# A nanobody against the strands and loops of an S24 peptidase

How does a protein grip a surface where oily side chains lie beside lysines and acidic loops? Covering the oily groups means shedding water, yet nearby charges need either water or a polar partner. That is the problem posed by this site on peptidase S24 from a Holosporales bacterium.

Target sequence: MSDQNTPLFQSILSSSFVTKTGADSHQALDLNKLLMPHPITTFFVRVQSDAMICDNINKEDILIVDKSLTPKHNDIIIAILDGEQLVRRLIKEKDHIFLSSNGGKDLRPIEEDSDFSVWGVVTYIIHKVSS

Starting nanobody: QVQLVETGGGLVQTGGSLRLSCKASGRIDDDWDLGWFRQAPGKERDFVAKISGSDSSTTYADSVKGRFTISRDNASNMVYLLMNNLKPEDTAVYYCAANTIYKRRFSDPNNIPYWGQGTQVTVSS

Computed backbone of the complex, before any changes:
Amino acid sequence: MSDQNTPLFQSILSSSFVTKTGADSHQALDLNKLLMPHPITTFFVRVQSDAMICDNINKEDILIVDKSLTPKHNDIIIAILDGEQLVRRLIKEKDHIFLSSNGGKDLRPIEEDSDFSVWGVVTYIIHKVSS
Amino acid sequence: QVQLVETGGGLVQTGGSLRLSCKASGRIDDDWDLGWFRQAPGKERDFVAKISGSDSSTTYADSVKGRFTISRDNASNMVYLLMNNLKPEDTAVYYCAANTIYKRRFSDPNNIPYWGQGTQVTVSS
Repeated sequence: MSDQNTPLFQSILSSSFVTKTGADSHQALDLNKLLMPHPITTFFVRVQSDAMICDNINKEDILIVDKSLTPKHNDIIIAILDGEQLVRRLIKEKDHIFLSSNGGKDLRPIEEDSDFSVWGVVTYIIHKVSS
Repeated sequence: QVQLVETGGGLVQTGGSLRLSCKASGRIDDDWDLGWFRQAPGKERDFVAKISGSDSSTTYADSVKGRFTISRDNASNMVYLLMNNLKPEDTAVYYCAANTIYKRRFSDPNNIPYWGQGTQVTVSS
């Protein structure tokens, strides 16, 4: 028996988002389940740079990162390059890899002999709008 | 998960030839590089050869260029190392290795997450 349906979203947090909780669903919105489908491989990273502001990633944003995901072209990733952790957009053409920042104005090719790895794939950006 | 199983090692005389095989299974696609390393007794694992999954481009250690040929059969997920003109210094345990393209520097054994069990190659004088 699931928990009694205590309404999680009876108050509308925005005019465009209302879920039907209560008896019909027997399920409530669970942000842990939504944001962390693979909790053992999911991590939170605080952004320390403005390099990705054109991709809507601001300094002090919290990124939700899943290390179990295989990256794809255009994913936002955490890369380790020359020992430094970087937030970048991955550009992939066959086996050629580039790291994009500054809205595509900075495009860095990653050579086969580079000290490079993808640490994880960013799945969500948490941006606090009110201080 | 990736599993690698080598075969084809053995004893061969100087100047001889030998072909190693590696069966790769599991979640391997064209974003995976496959290759070979070798380890002589008391030595570190040294890079031998790599073949790209995406375009079959190859990279060789300088010590084996012109003598060794790596190839890949994507239909069977087999990778091969044809070793010609073998020398006593080629004596080692040969390991099949696999890594994704999302981690570079295949030639550094510390970057390799998946290894085979190894197969011994002995080159007699």

All structures and outcomes here are computational predictions, with no measurements behind them. Numbering runs sequentially along each chain rather than following an antibody scheme.

At the start, the binder's CDR3 loop lies along target residues 112 to 118, its CDR2 meets target Asp95 and Glu112, and its CDR1 meets target Lys92. Each candidate changes the running best, initially the starting nanobody.

## CDR3 on the target's strands

The first candidate changes Asp30 to Glu in CDR1, with Tyr102 to Phe and Arg104 to Lys in CDR3. Next to the running best, it is predicted to bind better. Phe102 gives up a hydrogen bond to target Pro71 but adds Leu90 to its largely hydrophobic surroundings. Lys104 loses a hydrogen bond to target Asp95 and gains packing on Ile110. Residue 30 makes no lasting contact in either form. Credit cannot be divided, and all three changes carry forward.

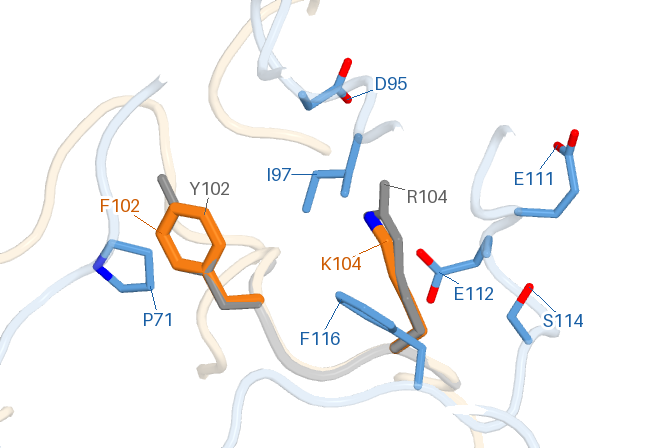
Tyr102 to Phe and Arg104 to Lys near target Pro71, Ile97, Glu112 and Phe116, with old side chains gray, new ones orange and target residues blue. In every panel, a dashed line is a polar contact in that particular model; the description keeps to bonds found in a majority of the models.

With Ile101 to Met in place, predicted binding falls sharply. Both side chains rest on target Lys92, Asp95 and Ile97, while binder Ser52 loses its hydrogen bond to Asp95. That loss may contribute, but the contacts hardly explain so large a drop. Ile101 stays.

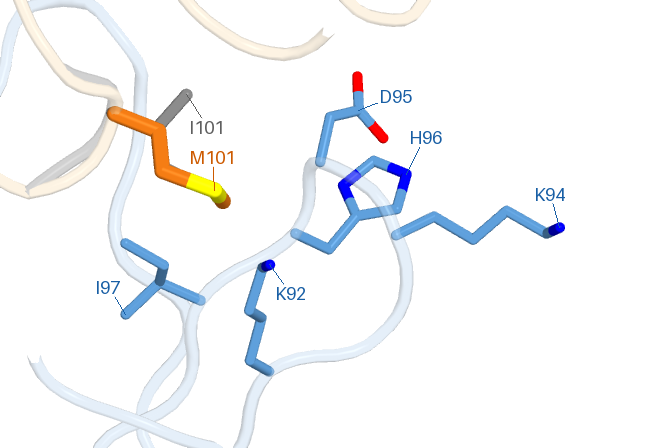
Ile101 to Met beside target Lys92, Asp95 and Ile97.

## CDR2 and its surroundings

With Ser56 to Asp, predicted binding is about the same as for the running best. Neither residue holds a contact with the target, so the added charge probably faces water. Binder Ser54 slips off target Lys94 at no evident cost, and the change is not kept.

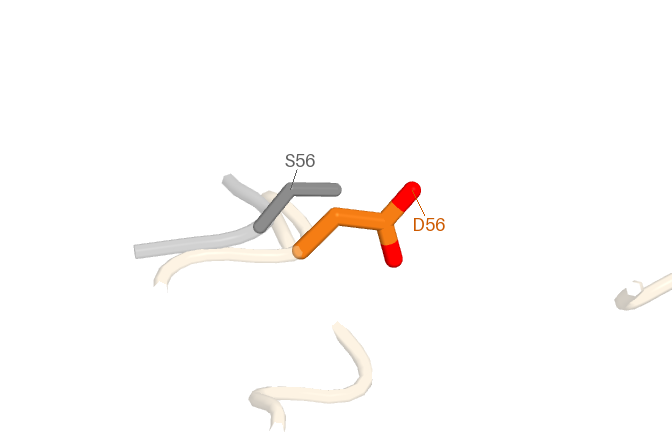
Ser56 to Asp, with no target residue near enough to draw.

The Ser52 to Asp variant is predicted to bind far worse than the running best. Serine hydrogen-bonds to target Asp95, whereas the variant has no reliable modelled position on the target. Replacing a hydroxyl donor with a carboxylate likely turns attraction into repulsion.

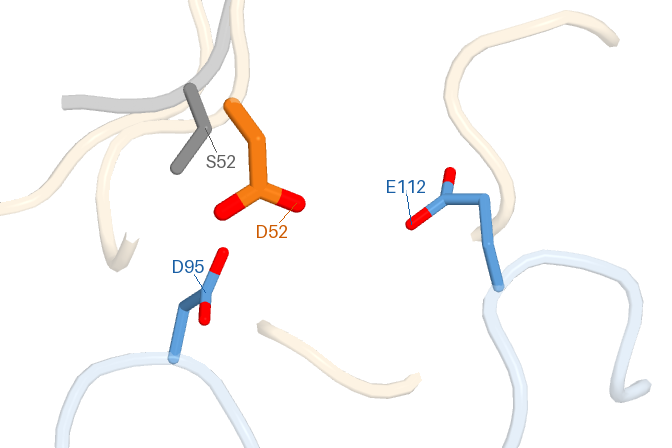
Ser52 to Asp, laid onto the earlier design's pose, near target Asp95 and Glu112.

## CDR3 and the target's backbone

With Lys103 to Ile in CDR3, predicted binding drops steeply. Lysine lies against target Ser117, and the variant cannot be placed with confidence. Lysine's charge may suit this acidic neighbourhood, though its modest contact leaves the cause uncertain.

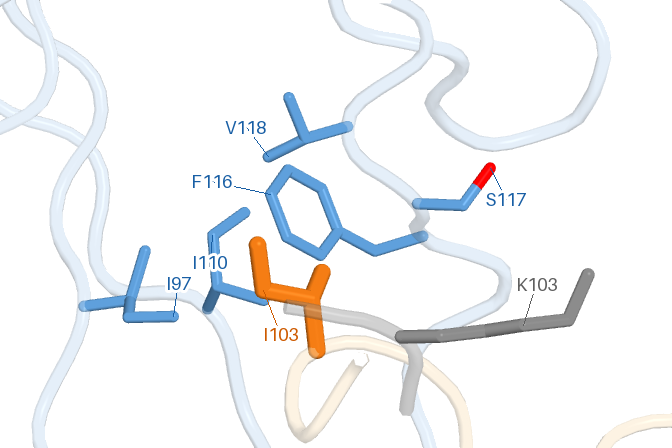
Lys103 to Ile, laid onto the earlier design's pose, near target Phe116, Ser117 and Val118.

Combining Ser52 to Gly, Ile101 to Leu and Lys103 to Pro gives much weaker predicted binding than the running best. No trustworthy complex emerges. Glycine removes the hydroxyl that meets target Asp95, leucine reshapes the side chain against Ile97, and proline constrains CDR3. Any of these could be responsible.

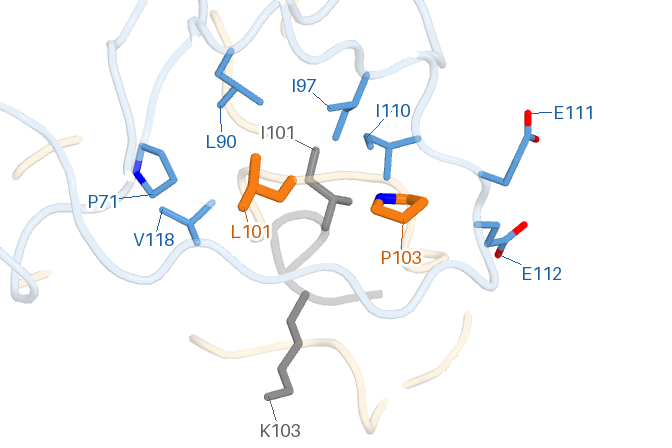
Ile101 to Leu and Lys103 to Pro, with target Leu90, Ile97 and Val118.

Next to the running best, the Arg105 to Pro variant is expected to bind far worse. Arginine lies along target Asp113, Ser114 and Asp115, and its backbone hydrogen-bonds to that of Glu112. The variant's placement is uncertain, but proline lacks both the positive charge and a backbone NH, which plausibly spoils the match to this acidic loop.

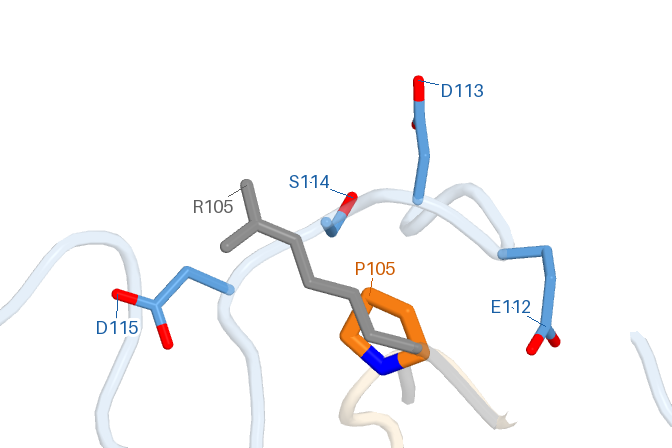
Arg105 to Pro, laid onto the earlier design's pose, beside target Glu112 through Asp115.

## The rim near target Asp95 and Lys92

With Ser57 to Leu in CDR2, predicted binding rises. Serine has no stable contact, and leucine only grazes target Asp95 and His96. Nearby, binder Lys50 packs against Glu112, Ser52 settles against Asp95, and Ser54 trades packing on Asp95 for a backbone hydrogen bond. Binder Ile101 also leaves Asp95. The benefit may therefore be indirect, through a reseated CDR2. This candidate becomes the running best.

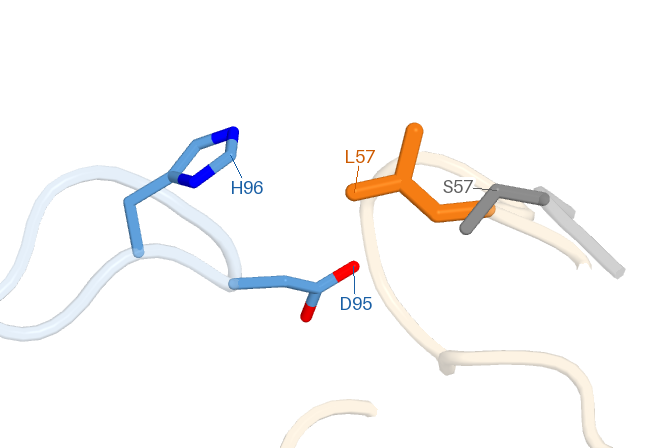
Ser57 to Leu near target Asp95 and His96.

With Asp31 to Glu in CDR1, predicted binding is weaker than for the running best. The salt bridge to target Lys92 survives and packing is added, so the contacts do not explain the decline. Perhaps the shorter acid holds the bridge in a better geometry.

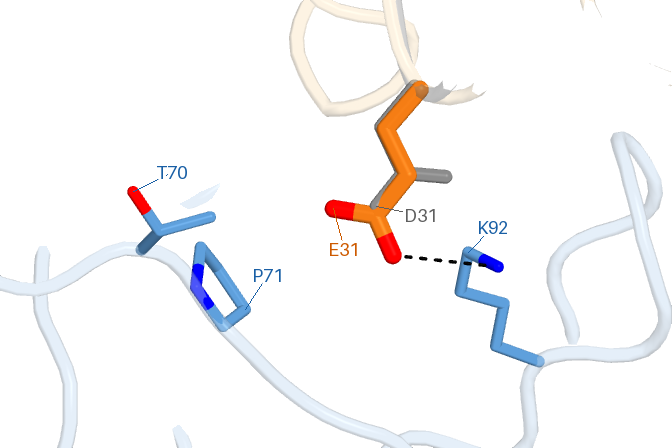
Asp31 to Glu beside target Thr70, Pro71 and Lys92.

## The target's Phe116 and Asp95 regions

The Lys104 to Tyr variant is predicted to bind far worse than the running best. Lysine packs on target Ile110, Glu112 and Phe116, while the variant finds no convincing binding arrangement. A flexible chain with a positive tip probably suits this mixed oily and acidic spot better than a rigid, neutral ring.

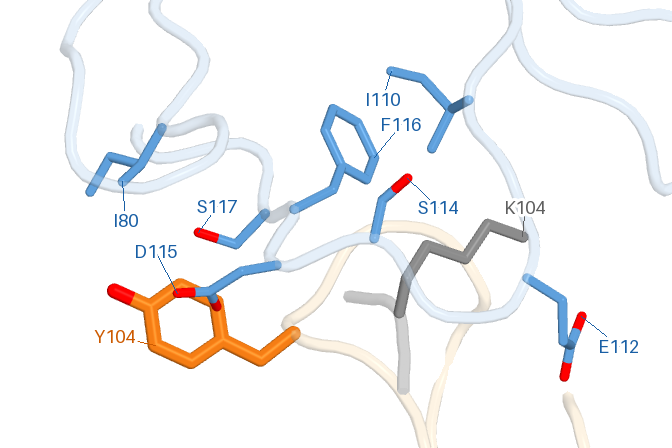
Lys104 to Tyr among target Ile110, Glu112 and Phe116.

With Ser52 to Gly, Gly53 to Trp and Asp55 to Thr together in CDR2, predicted binding falls. Binder residues 52 and 54 lose hydrogen bonds to target Asp95, which Trp53, like glycine, merely brushes. Thr55 hydrogen-bonds to Asp95 and relieves a like-charge pairing, but gives up Asp55's salt bridge to target Lys94. The losses seem to outweigh that relief, though no single change can be blamed.

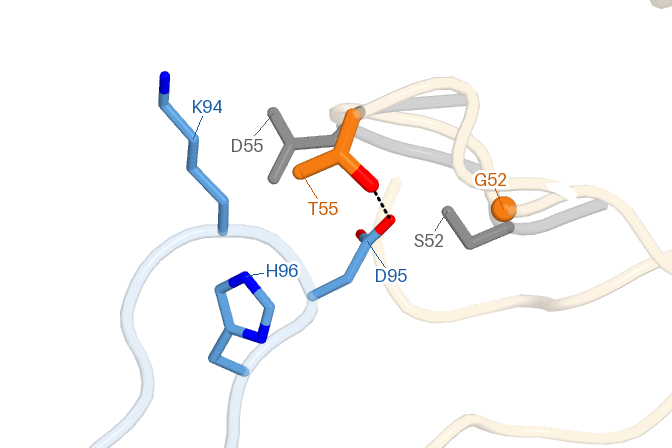
Asp55 to Thr and Ser52 to Gly near target Lys94, Asp95 and His96.

Ile101 to Met now returns on the design carrying Leu57, and predicted binding is stronger than for the running best. Isoleucine here touches target Lys92 and Ile97; the longer methionine also reaches Asp95, and binder Ser52 keeps its hydrogen bond. Only residue 57 differs from the earlier attempt, which suggests that methionine's value depends on how CDR2 sits. Met101 carries forward.

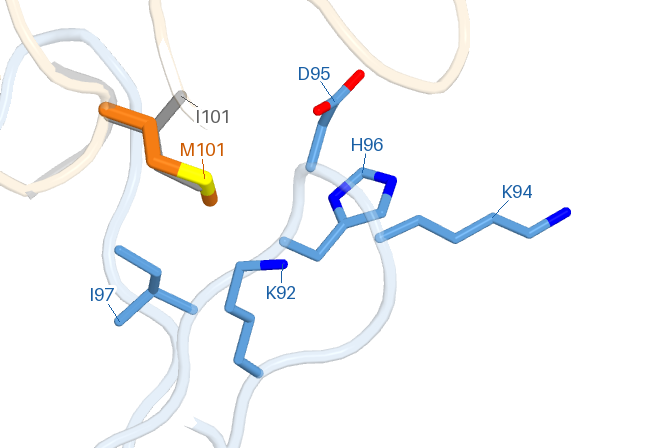
Ile101 to Met with target Lys92, Asp95 and Ile97.

## CDR3 and CDR1 across the site

Next to the running best, the Lys104 to Leu variant is predicted to bind far worse. Its complex is too uncertain to read contacts from. Leucine could in principle pack on target Ile110 and Phe116 as lysine does, but offers Glu112 no opposite charge. As with tyrosine, hydrophobicity alone appears insufficient.

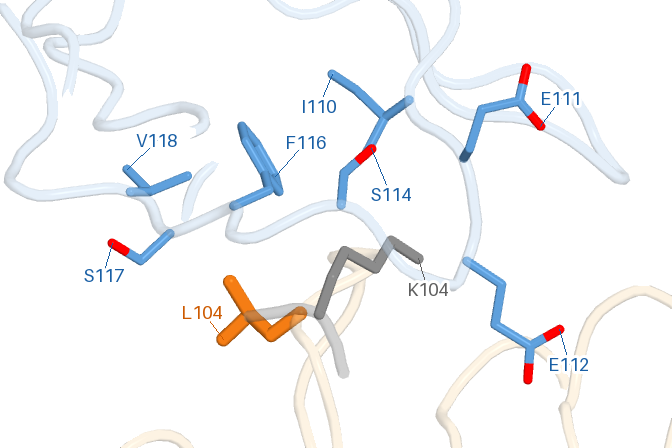
Lys104 to Leu among target Ile110, Glu112 and Phe116.

With Asp31 to Ser, predicted binding falls heavily. The salt bridge to target Lys92 disappears, and the short, neutral serine makes no steady contact. Since glutamate costs less, charge seems to matter most here, and length second.

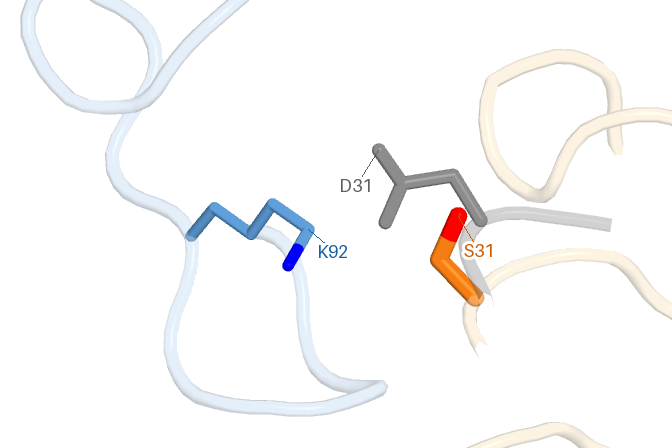
Asp31 to Ser near target Lys92.

With Phe102 to Asp, predicted binding is far weaker than for the running best. The ring nestles among target Pro71, Leu90, Lys92, Ile97 and Val118, whereas the variant has no dependable pose. Aspartate would forfeit that packing and push a charge into oily surroundings, a likely double penalty.

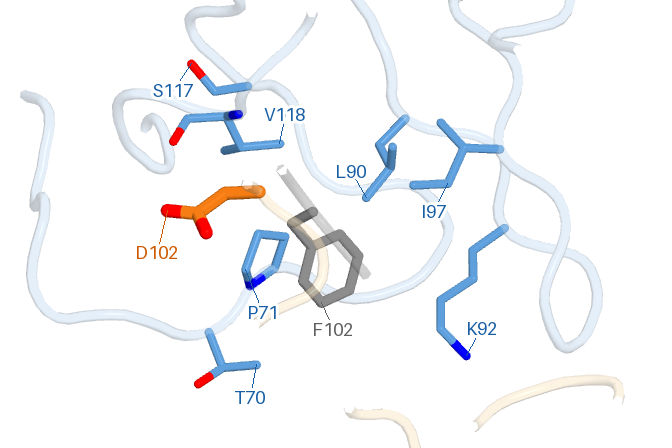
Phe102 to Asp, laid onto the earlier design's pose, among target Pro71, Leu90, Ile97 and Val118.

A candidate with Phe102 to Tyr, Lys103 to Asn and Lys104 to Tyr is expected to bind far worse than the running best. Tyr102 keeps phenylalanine's contacts, but Asn103 only skims the target, and Tyr104 leaves target Ile110 and Glu112 for Ser117 while staying on Phe116. Binder Lys50 and Arg105 also lose contacts with Glu112. This fits the earlier results at 104, although the changes cannot be separated.

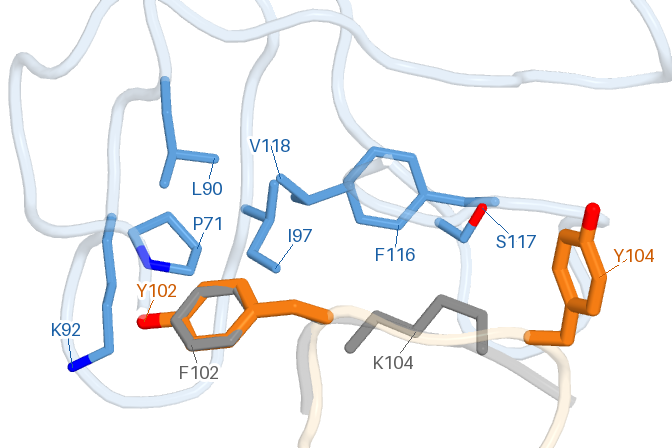
Phe102 to Tyr and Lys104 to Tyr near target Leu90, Ile97, Phe116 and Ser117.

With Met101 to Gln, predicted binding falls a long way. Glutamine hydrogen-bonds to target Asp95 but abandons Lys92 and Ile97, and binder Asp55 loses its salt bridge to Lys94. The new polar bond apparently cannot repay those losses.

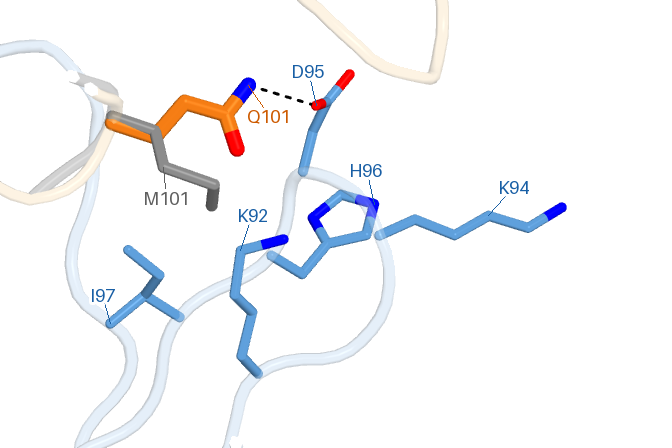
Met101 to Gln beside target Lys92, Asp95 and Ile97.

## The whole interface

The best design overall carries Asp30 to Glu, Ser57 to Leu, Ile101 to Met, Tyr102 to Phe and Arg104 to Lys. Its interface is confidently modelled, and it is predicted to bind far better than the start.

Final nanobody: QVQLVETGGGLVQTGGSLRLSCKASGRIDEDWDLGWFRQAPGKERDFVAKISGSDSLTTYADSVKGRFTISRDNASNMVYLLMNNLKPEDTAVYYCAANTMFKKRFSDPNNIPYWGQGTQVTVSS

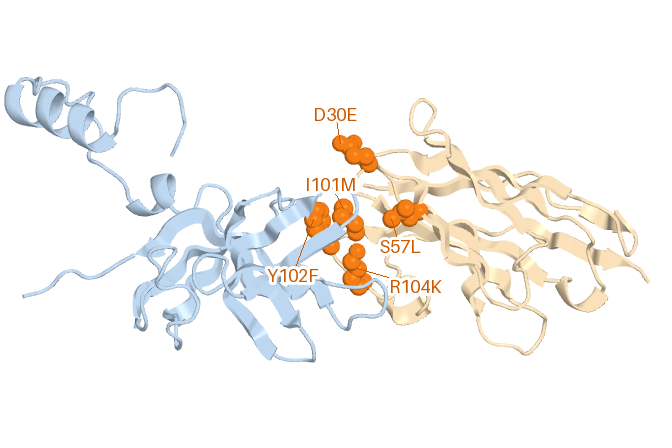
The final complex, with the target pale blue, the binder pale orange and side chains that differ from the start as orange spheres.

The predictions favor a CDR3 that hydrogen-bonds to the target's backbone at Glu112, Phe116 and Val118. Binder position 102 wants an aromatic ring for the hydrophobic patch, and 101 a nonpolar chain against target Ile97, with methionine preferred only alongside Leu57. Positions 103 to 105 do best with long, positive side chains, especially at 104, between target Ile110, Glu112 and Phe116.

Around this core, they favor binder Asp31 opposite target Lys92, a small hydrogen-bond donor at 52 for Asp95, and leucine at 57. Binder Lys50 and Asp55 supply salt bridges to target Glu112 and Lys94, though neither is tested alone. They argue against acids at 52 or 102, a polar amide at 101, proline at 105, and neutral replacements for Asp31, Lys103 or Lys104.